# Minibinder variants against a Clostridium autolysin

Target, autolysin from Clostridium: MIKKFLASVLTLGALINFVPSTSVYAYTYHTVSNYSQYLGQSVNSNGNREGWYKFDDGTWGYYIEYGKLIKDSQLNFSDGMYIIDEDGKMGTGWYSDYDASYFFNSDGRAQKGWLQSDGHWYYFDNDYKMQTGWQYINQKWYYFNEDTGVMASNVKVGDYFVTADGSLQ

Starting binder: MNLDNIKVKKIVLNISEDEIVYDVDAIYIEDGDVYPAKARIYFRKDGSIDVEVLSDYGSKEDYLEIFRF

The predicted pose of the binder on its target:
């Protein structure tokens, strides 16, 4: 059983560079890869890539055990959430699934709280989900469009009027 | 269940020091009807794997086949 696991371990005399990571494991620094597997950024004791990895085009991916590149998945860490697209690259910007819409900042971390994007205001809860409808935030009521999540301002919503800052006075 | 009739909707990896836990949210489609197919798969630091089936559809083996190692 163990003999099948040891069939070929490549040990790289390593260039070690920093990775931005909320990693489960203690990683050494590793070099940003230029397509070389021999100079991978994070390598575990078996010579496999593990954790965050920066590709030559400047995008990031995430490797788990046995050098498996994660694809089309949500990654939850104790201090944040990320999305990996179907090509195995860290997502940024707007993302929707069947459950909610999300916004991933330029560092890949999912947004919480207030966001201003393209002249519109949005709100994300502590599970990173874009809020819609009437929401009670910091002791004030706001209305977010049911389809777009855009905060209503200077407008009547049903029998209620929201002011320029979006709040119901 | 017939794995050709399953559609994975979402996979969440919950990453911690001791394990990676896959939350699999899928649907099983049969004759136009849609049924939940949900599981949680534990990949532990010691190499052990465990499956918790969270819906009426699918065996532990079915869910492991989706994530074949």
């Amino acid at each position: 059983m163990i003999k099948k696991f040891l069939a070929s371990v490549l040990t790289l005399g390593a260039l070690i560079n920093f990775v931005p990571s909320t990693s489960v494991y203690a990683y050494t620094y590793h070099t940003v890869s230029n397509y070389s597997q021999y100079l991978g950024q994070s390598v575990n004791s078996n010579g496999n890539r593990e954790g965050w990895y920066k590709f030559d085009d400047g995008t990031w991916g995430y490797y788990i055990e046995y050098g498996k590149l994660i694809k089309d998945s949500q990654l939850n860490f104790s201090d944040g959430m990320y999305i990996i697209d179907e090509d195995g690259k860290m997502g940024t910007g707007w993302y929707s699934d069947y459950d909610a819409s999300y916004f991933f900042n330029s560092d890949g971390r999912a947004q919480k709280g207030w966001l201003q994007s393209d002249g519109h205001w949005y709100y994300f809860d502590n599970d990173y989900k874009m809020q819609t409808g009437w929401q009670y935030i910091n002791q004030k009521w706001y209305y977010f469009n049911e389809d777009t999540g855009v905060m209503a301002s200077n407008v009547k919503v049903g029998d209620y009027f929201v002011t320029a800052d979006g709040s119901l006075q | 269940m017939n794995l050709d009739n399953i559609k994975v909707k979402k996979i969440v990896l919950n990453i911690s020091e001791d394990e990676i836990v896959y939350d699999v949210d899928a649907i099983y489609i049969e004759d136009g009807d849609v049924y939940p197919a949900k599981a949680r798969i534990y990949f532990r630091k010691d190499g052990s794997i465990d499956v918790e089936v969270l819906s009426d559809y699918g065996s532990k083996e079915d869910y492991l086949e989706i994530f074949r190692f």

All structures and binding outcomes here are computed predictions, and none has been measured.

## Trial 1

I11Q, I15S and R44H alter the starting binder. Its Ile11 and Ile15 form backbone hydrogen bonds with target Gln74 and Asn76, respectively. Ile15 also packs against target Tyr62, Leu75 and Phe77, while binder Arg44 grazes target Glu65.

The mutated binder is predicted to underperform the start by a wide margin. It cannot be placed reliably, possibly because serine is too small and polar for that hydrophobic patch.

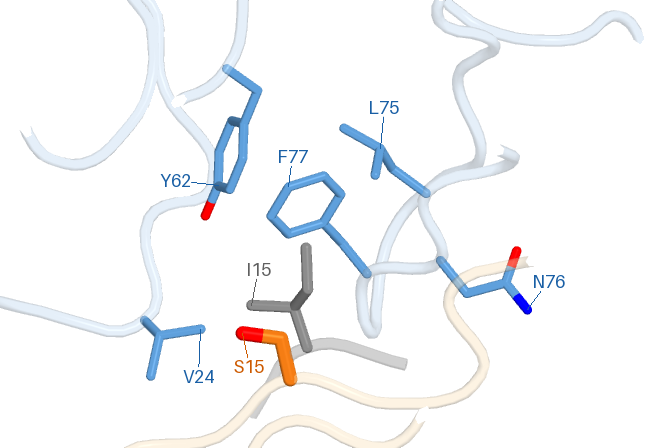
I15S is overlaid on the earlier pose, with the old side chain gray, the new one orange, and target residues including Tyr62, Leu75 and Phe77 blue. Each close-up shows one of several predicted models, with close polar atoms joined by dashes; some don't hold up in repeat predictions, and the text doesn't count them.

## Trial 2

K9R, L13F and I20G also modify the start, where Lys9 contacts target Tyr98, Leu13 meets target Ile70 and Leu75, and Ile20 meets target Ile64. The predicted effect on binding is strongly unfavorable. No dependable pose emerges, but phenylalanine may crowd the interface while glycine removes packing and loosens a strand.

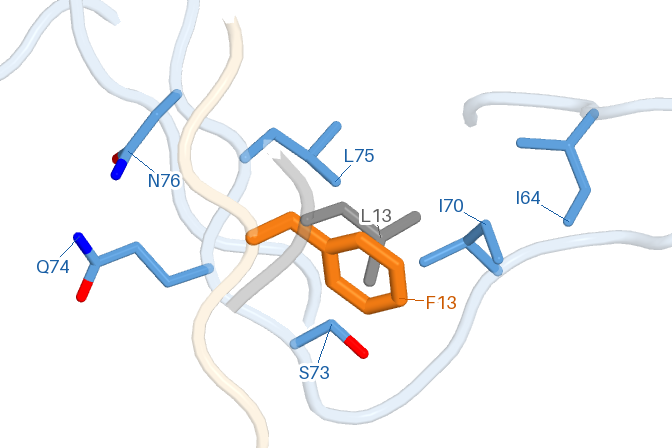
L13F is overlaid on the earlier pose near target Ile64, Ile70 and Leu75.

## Trial 3

V12R, S16D and D25G replace binder Val12, which rests against target Gln74, Ser16, which has no stable partner, and Asp25, which hydrogen-bonds to target Tyr98. Modelled binding gets much worse than the start's. The placement is uncertain, though glycine cannot supply aspartate's side-chain hydrogen bond, which may contribute.

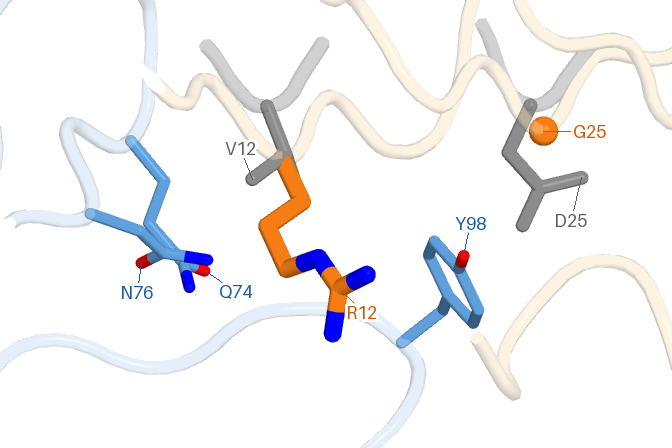
V12R and D25G are overlaid on the earlier pose beside target Gln74, Asn76 and Tyr98.

## Trial 4

F67L and R68G change the starting binder's C-terminal end, where Phe67 brushes target Lys68 and Arg68 makes no lasting contact. The pair is a predicted upgrade to binding and is carried forward. In a different pose, binder Leu67 forms a backbone hydrogen bond to target Lys68, which binder Gly68 lightly touches. Less bulk and positive charge may ease the approach to this lysine.

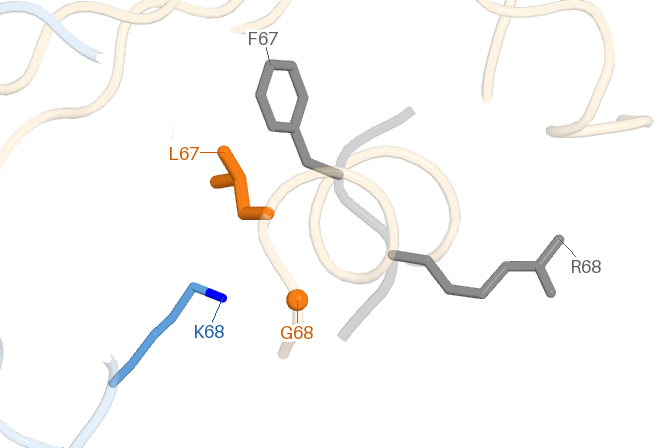
F67L and R68G are shown with target Lys68.

## Trial 5

L13H, D25I and K45Y affect binder Leu13, packed against target Ile70 and Leu75, Asp25, bonded to target Tyr98, and Lys45, an unengaged loop residue. If they are applied, binding is expected to fall sharply. There is no trustworthy pose. A polar ring on a hydrophobic patch and loss of the aspartate are both plausible causes.

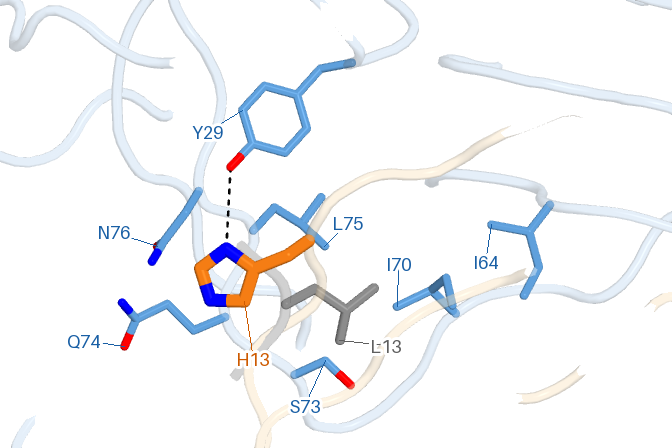
L13H is shown with target Ile64, Ile70 and Leu75.

## Trial 6

I20Q and K45L replace binder Ile20, now just touching target Ile64, and the unengaged Lys45. This binder is predicted to fall far short of the best design so far. The pose shifts, and binder Gln20 and Tyr22 both pack against target Ile64. These added contacts do not explain the loss.

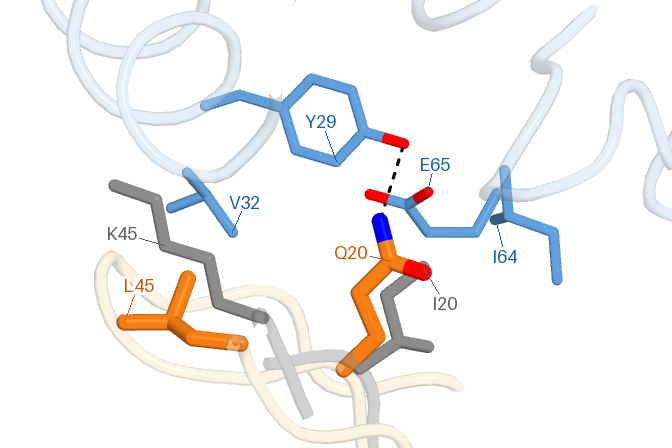
I20Q and K45L appear with target Ile64 and Glu65, the old binder overlaid on the new pose.

## Trial 7

L13T, F43K and G68K change binder Leu13, against target Ile70 and Leu75, Phe43, without a steady partner, and Gly68, grazing target Lys68. The computed effect on binding is roughly null, and the mutations are not kept.

In a different pose, binder Thr13 retains leucine's contacts and hydrogen-bonds to target Ser73. Binder Lys43 forms a salt bridge with target Glu65, while binder Lys68 has no stable contact. The cost of shedding water may offset the new polar bonds.

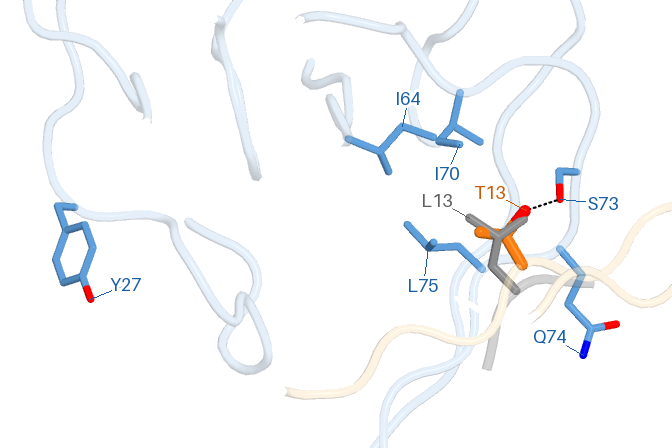
L13T is shown with target Ile70, Ser73 and Leu75.

## Trial 8

K9W, I15Q and I20Y replace binder Lys9, against target Tyr98, Ile15, against target Tyr62, Leu75 and Phe77, and Ile20, brushing target Ile64. Predicted binding gets far worse, and the binder has no reliable placement. As in trial 1, a polar residue at position 15 is a plausible cause, although neither trial isolates it.

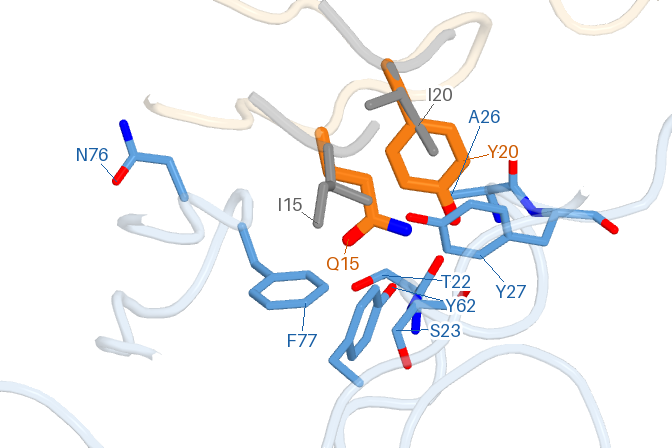
I15Q and I20Y are overlaid on the earlier pose with target Tyr27, Tyr62 and Phe77.

## Trial 9

F43L and L67D alter binder Phe43, which lacks a stable contact, and Leu67, whose backbone bonds to target Lys68. They amount to a large downgrade in modelled binding. In a different pose, binder Leu43 meets target Ile16 and binder Asp67 is disengaged. Aspartate, a poor helix former, may disturb the helix end that reached the lysine.

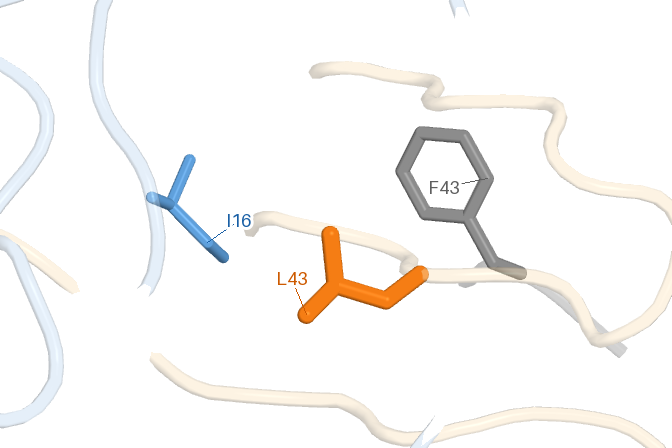
F43L appears with target Ile16, the old binder overlaid on the new pose.

## Trial 10

L13F and K45M replace binder Leu13, on target Ile70 and Leu75, and the unengaged Lys45. With both applied, binding is expected to drop steeply. Binder Phe13 keeps its backbone bonds and packs against target Ile64, Ile70 and Ser73, but not Leu75. Binder Ile11 loses target Ser73 as the pose shifts, suggesting that the ring is too bulky here.

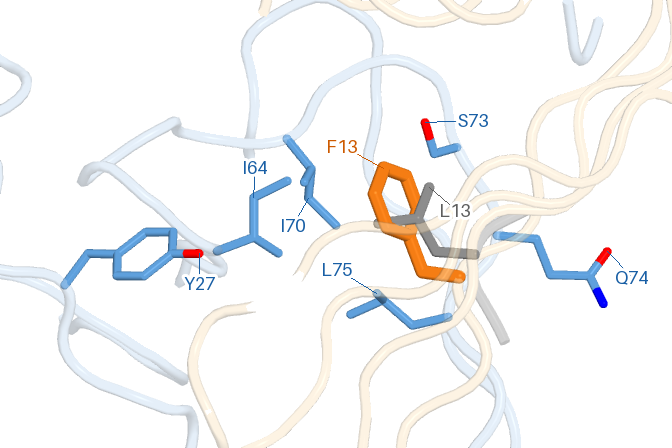
L13F is shown with target Ile64, Ile70, Ser73 and Leu75.

## Trial 11

L13A, S16E and Y22F change binder Leu13, on target Ile70 and Leu75, Ser16, without a partner, and Tyr22, skimming target Ile64 and Ile70. This binder is predicted to outbind the best design so far, from trial 4, and replaces it.

Binder Ala13 keeps only its backbone bonds, but in the shifted pose Phe22 packs against target Ile64 and Ile70. Binder Ile20 settles on target Ile64, Ile49 meets target Tyr66, and the Gly68 backbone bonds to target Lys68. The smaller alanine may let the second strand approach more closely.

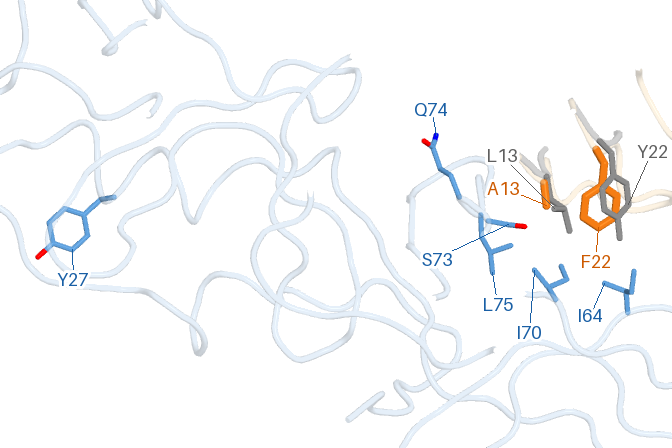
L13A and Y22F are shown with target Ile64, Ile70 and Leu75.

## Trial 12

A13L and F22Y revert binder Ala13, backbone-paired with target Gln74 and Asn76, and Phe22, packed against target Ile64 and Ile70. The predicted effect on binding is highly unfavorable. Binder Leu13 regains target Ile70 and Leu75, but the pose differs and Tyr22 bonds to the backbone of target Val9. Losing the ring's hydrophobic packing may outweigh what leucine restores.

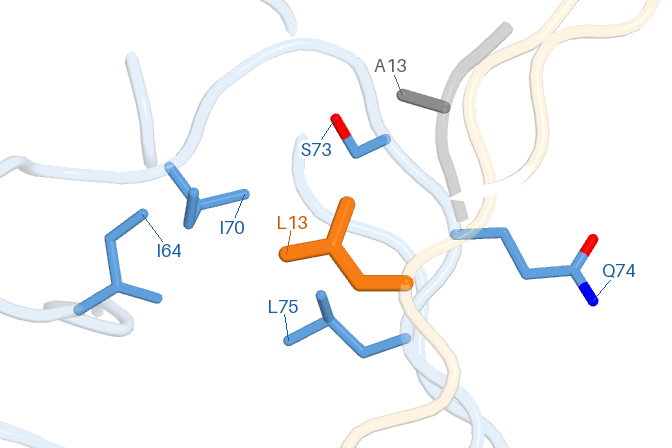
A13L appears with target Ile70 and Leu75, the old binder overlaid on the new pose.

## Trial 13

N14H, I20H and F22Y modify the trial 11 binder, whose Asn14 hydrogen-bonds to target Asn76, Ile20 contacts target Ile64, and Phe22 contacts target Ile64 and Ile70. Modelled binding gets better, and all three mutations are kept.

Binder His14 rests on target Asn76, while His20 and Tyr22 both pack against and hydrogen-bond to target Glu65. Tyr22 retains target Ile64, and binder Phe69 gains target Glu65, although Ile49 loses target Tyr66. Donating hydrogen bonds to the carboxylate probably helps, and may explain why tyrosine fares differently than in trial 12.

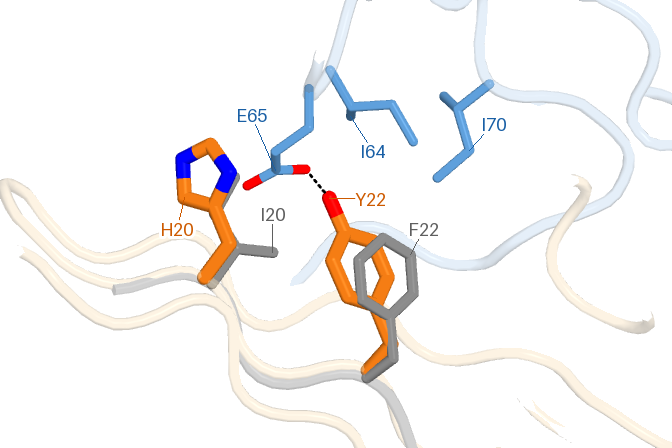
F22Y and I20H appear with target Ile64, Glu65 and Ile70, the old binder overlaid on the new pose.

## Trial 14

Y22F, F43K and L67M replace binder Tyr22, bonded to target Glu65, Phe43, now against target Glu65 and Tyr66, and Leu67, grazing target Lys68. If they are applied, predicted binding goes down substantially. The pose shifts, with binder Phe22 contacting only target Ile64 and Lys43 only target Glu65. Binder Met67 is disengaged, and Phe69 loses target Glu65, Tyr66 and Lys68. The missing hydroxyl and reduced aromatic packing may both matter.

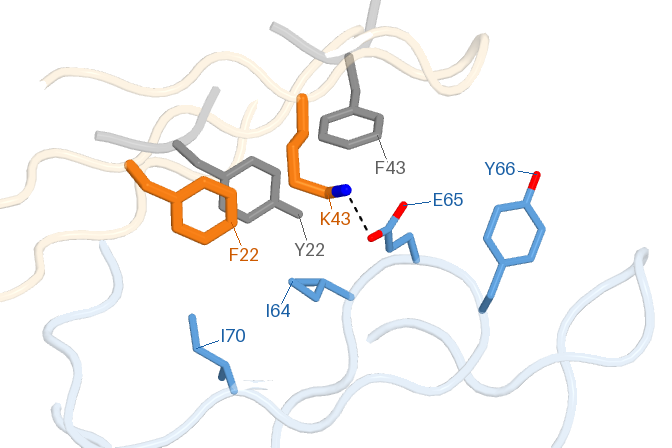
Y22F and F43K are shown with target Ile64, Glu65 and Tyr66.

## Trial 15

V8I, V12R and Y22F change binder Val8, without a stable contact, Val12, on target Gln74, and Tyr22, on target Ile64 and Glu65. This binder is predicted to greatly underperform the best design so far.

Binder Ile8 stays unengaged and Arg12 keeps target Gln74, but Phe22 trades target Glu65 for Ile70. Binder Lys10 loses its bond to target Gln74, and Ile15 loses target Tyr62 and its backbone bond to target Asn76. Both strands therefore seem less well anchored, despite new contacts from binder His20.

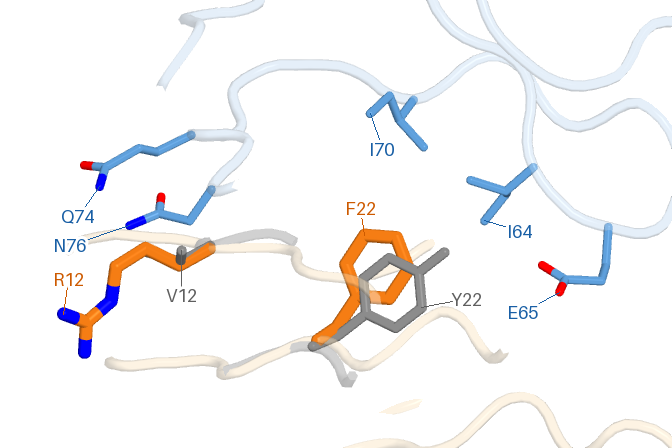
Y22F and V12R are shown with target Ile64, Glu65, Ile70 and Gln74.

## Trial 16

Y22L and D25L replace binder Tyr22 and Asp25, which hydrogen-bond to target Glu65 and Tyr98, respectively. The computed effect on binding is strongly unfavorable. In a shifted pose, binder Leu22 only skims target Ile64 and Ile70, and Leu25 has no steady partner. Binder Lys9 loses target Tyr98, and Lys10 loses its salt bridge to target Asp97. Leucine apparently cannot stand in for one or both polar groups.

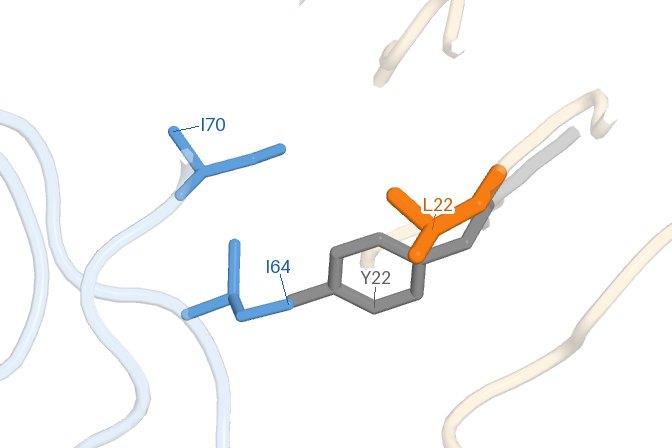
Y22L appears with target Ile64 and Ile70, the old binder overlaid on the new pose.

## Trial 17

I11V, Y22F and F43K alter binder Ile11, on target Ser73 and Gln74, Tyr22, on target Ile64 and Glu65, and Phe43, on target Glu65 and Tyr66. The set is a major downgrade to predicted binding. Binder Val11 preserves its contacts, but as the pose shifts Phe22 loses target Glu65, and binder Lys43 and Phe69 largely withdraw from target Glu65 and Tyr66. The resemblance to trial 14 points to the shared mutations.

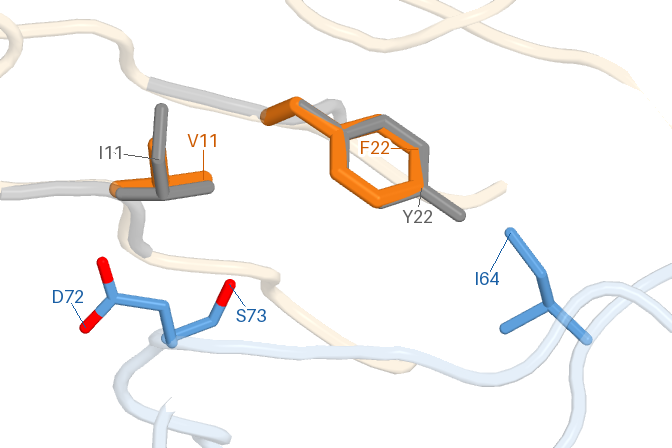
I11V and Y22F appear with target Ile64, Asp72 and Ser73, the old binder overlaid on the new pose.

## Trial 18

A13L and E16S modify the trial 13 binder, whose Ala13 makes only backbone bonds to target Gln74 and Asn76 and whose Glu16 is unengaged. With both applied, binding is expected to go up, and they are kept. Binder Leu13 again packs against target Ile70 and Leu75, while Ser16 stays free. As the pose shifts, binder Val12 gains target Asn76, and Tyr22 loses its packing on target Glu65 but keeps the hydrogen bond. Restored hydrophobic contact may help, as may removing the glutamate's charge.

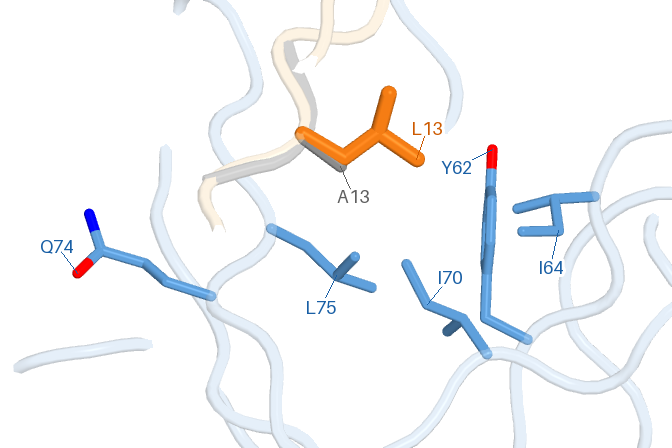
A13L appears with target Ile64, Ile70 and Leu75, the old binder overlaid on the new pose.

## What the predictions favor

The best design overall comes from trial 18. It differs from the start by N14H, I20H, F67L and R68G, and is predicted to bind far better, with a confidently modelled interface.

Final binder: MNLDNIKVKKIVLHISEDEHVYDVDAIYIEDGDVYPAKARIYFRKDGSIDVEVLSDYGSKEDYLEILGF

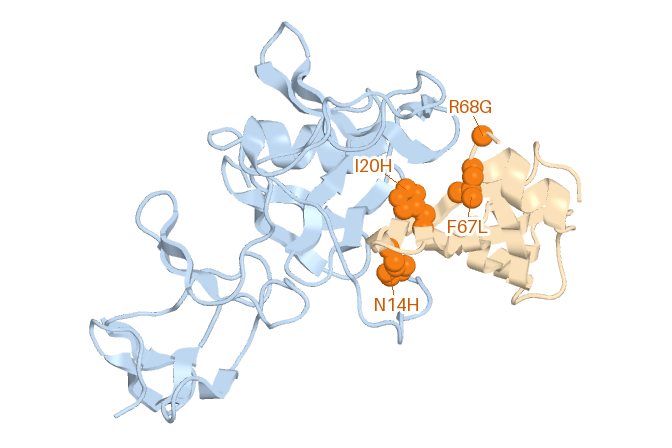
The final complex is shown with the target pale blue, the binder pale orange, and side chains that differ from the start as orange spheres.

The predictions favor a binder strand whose backbone at positions 11, 13 and 15 pairs with target Gln74 and Asn76. Aliphatic side chains suit this strand, with Leu13 against target Ile70 and Leu75, and Ile15 against target Tyr62 and Phe77. Alanine and threonine can also serve at 13 alongside other changes. Nearby, binder Lys9 rests on target Tyr98, and Lys10 complements the charge of target Asp97.

Around target Glu65, the models favor hydrogen-bond donors, binder His20 and Tyr22, together with aromatic packing from binder Phe43 and Phe69 that extends to target Tyr66. They also prefer the smaller Leu67 and Gly68 to the starting pair.

The predictions disfavor rings at binder position 13, polar residues at 15, replacement of Asp25, and loss of the Tyr22 hydroxyl once it engages target Glu65. Each of these changes comes with other mutations, so the advice rests on recurring patterns rather than isolated effects.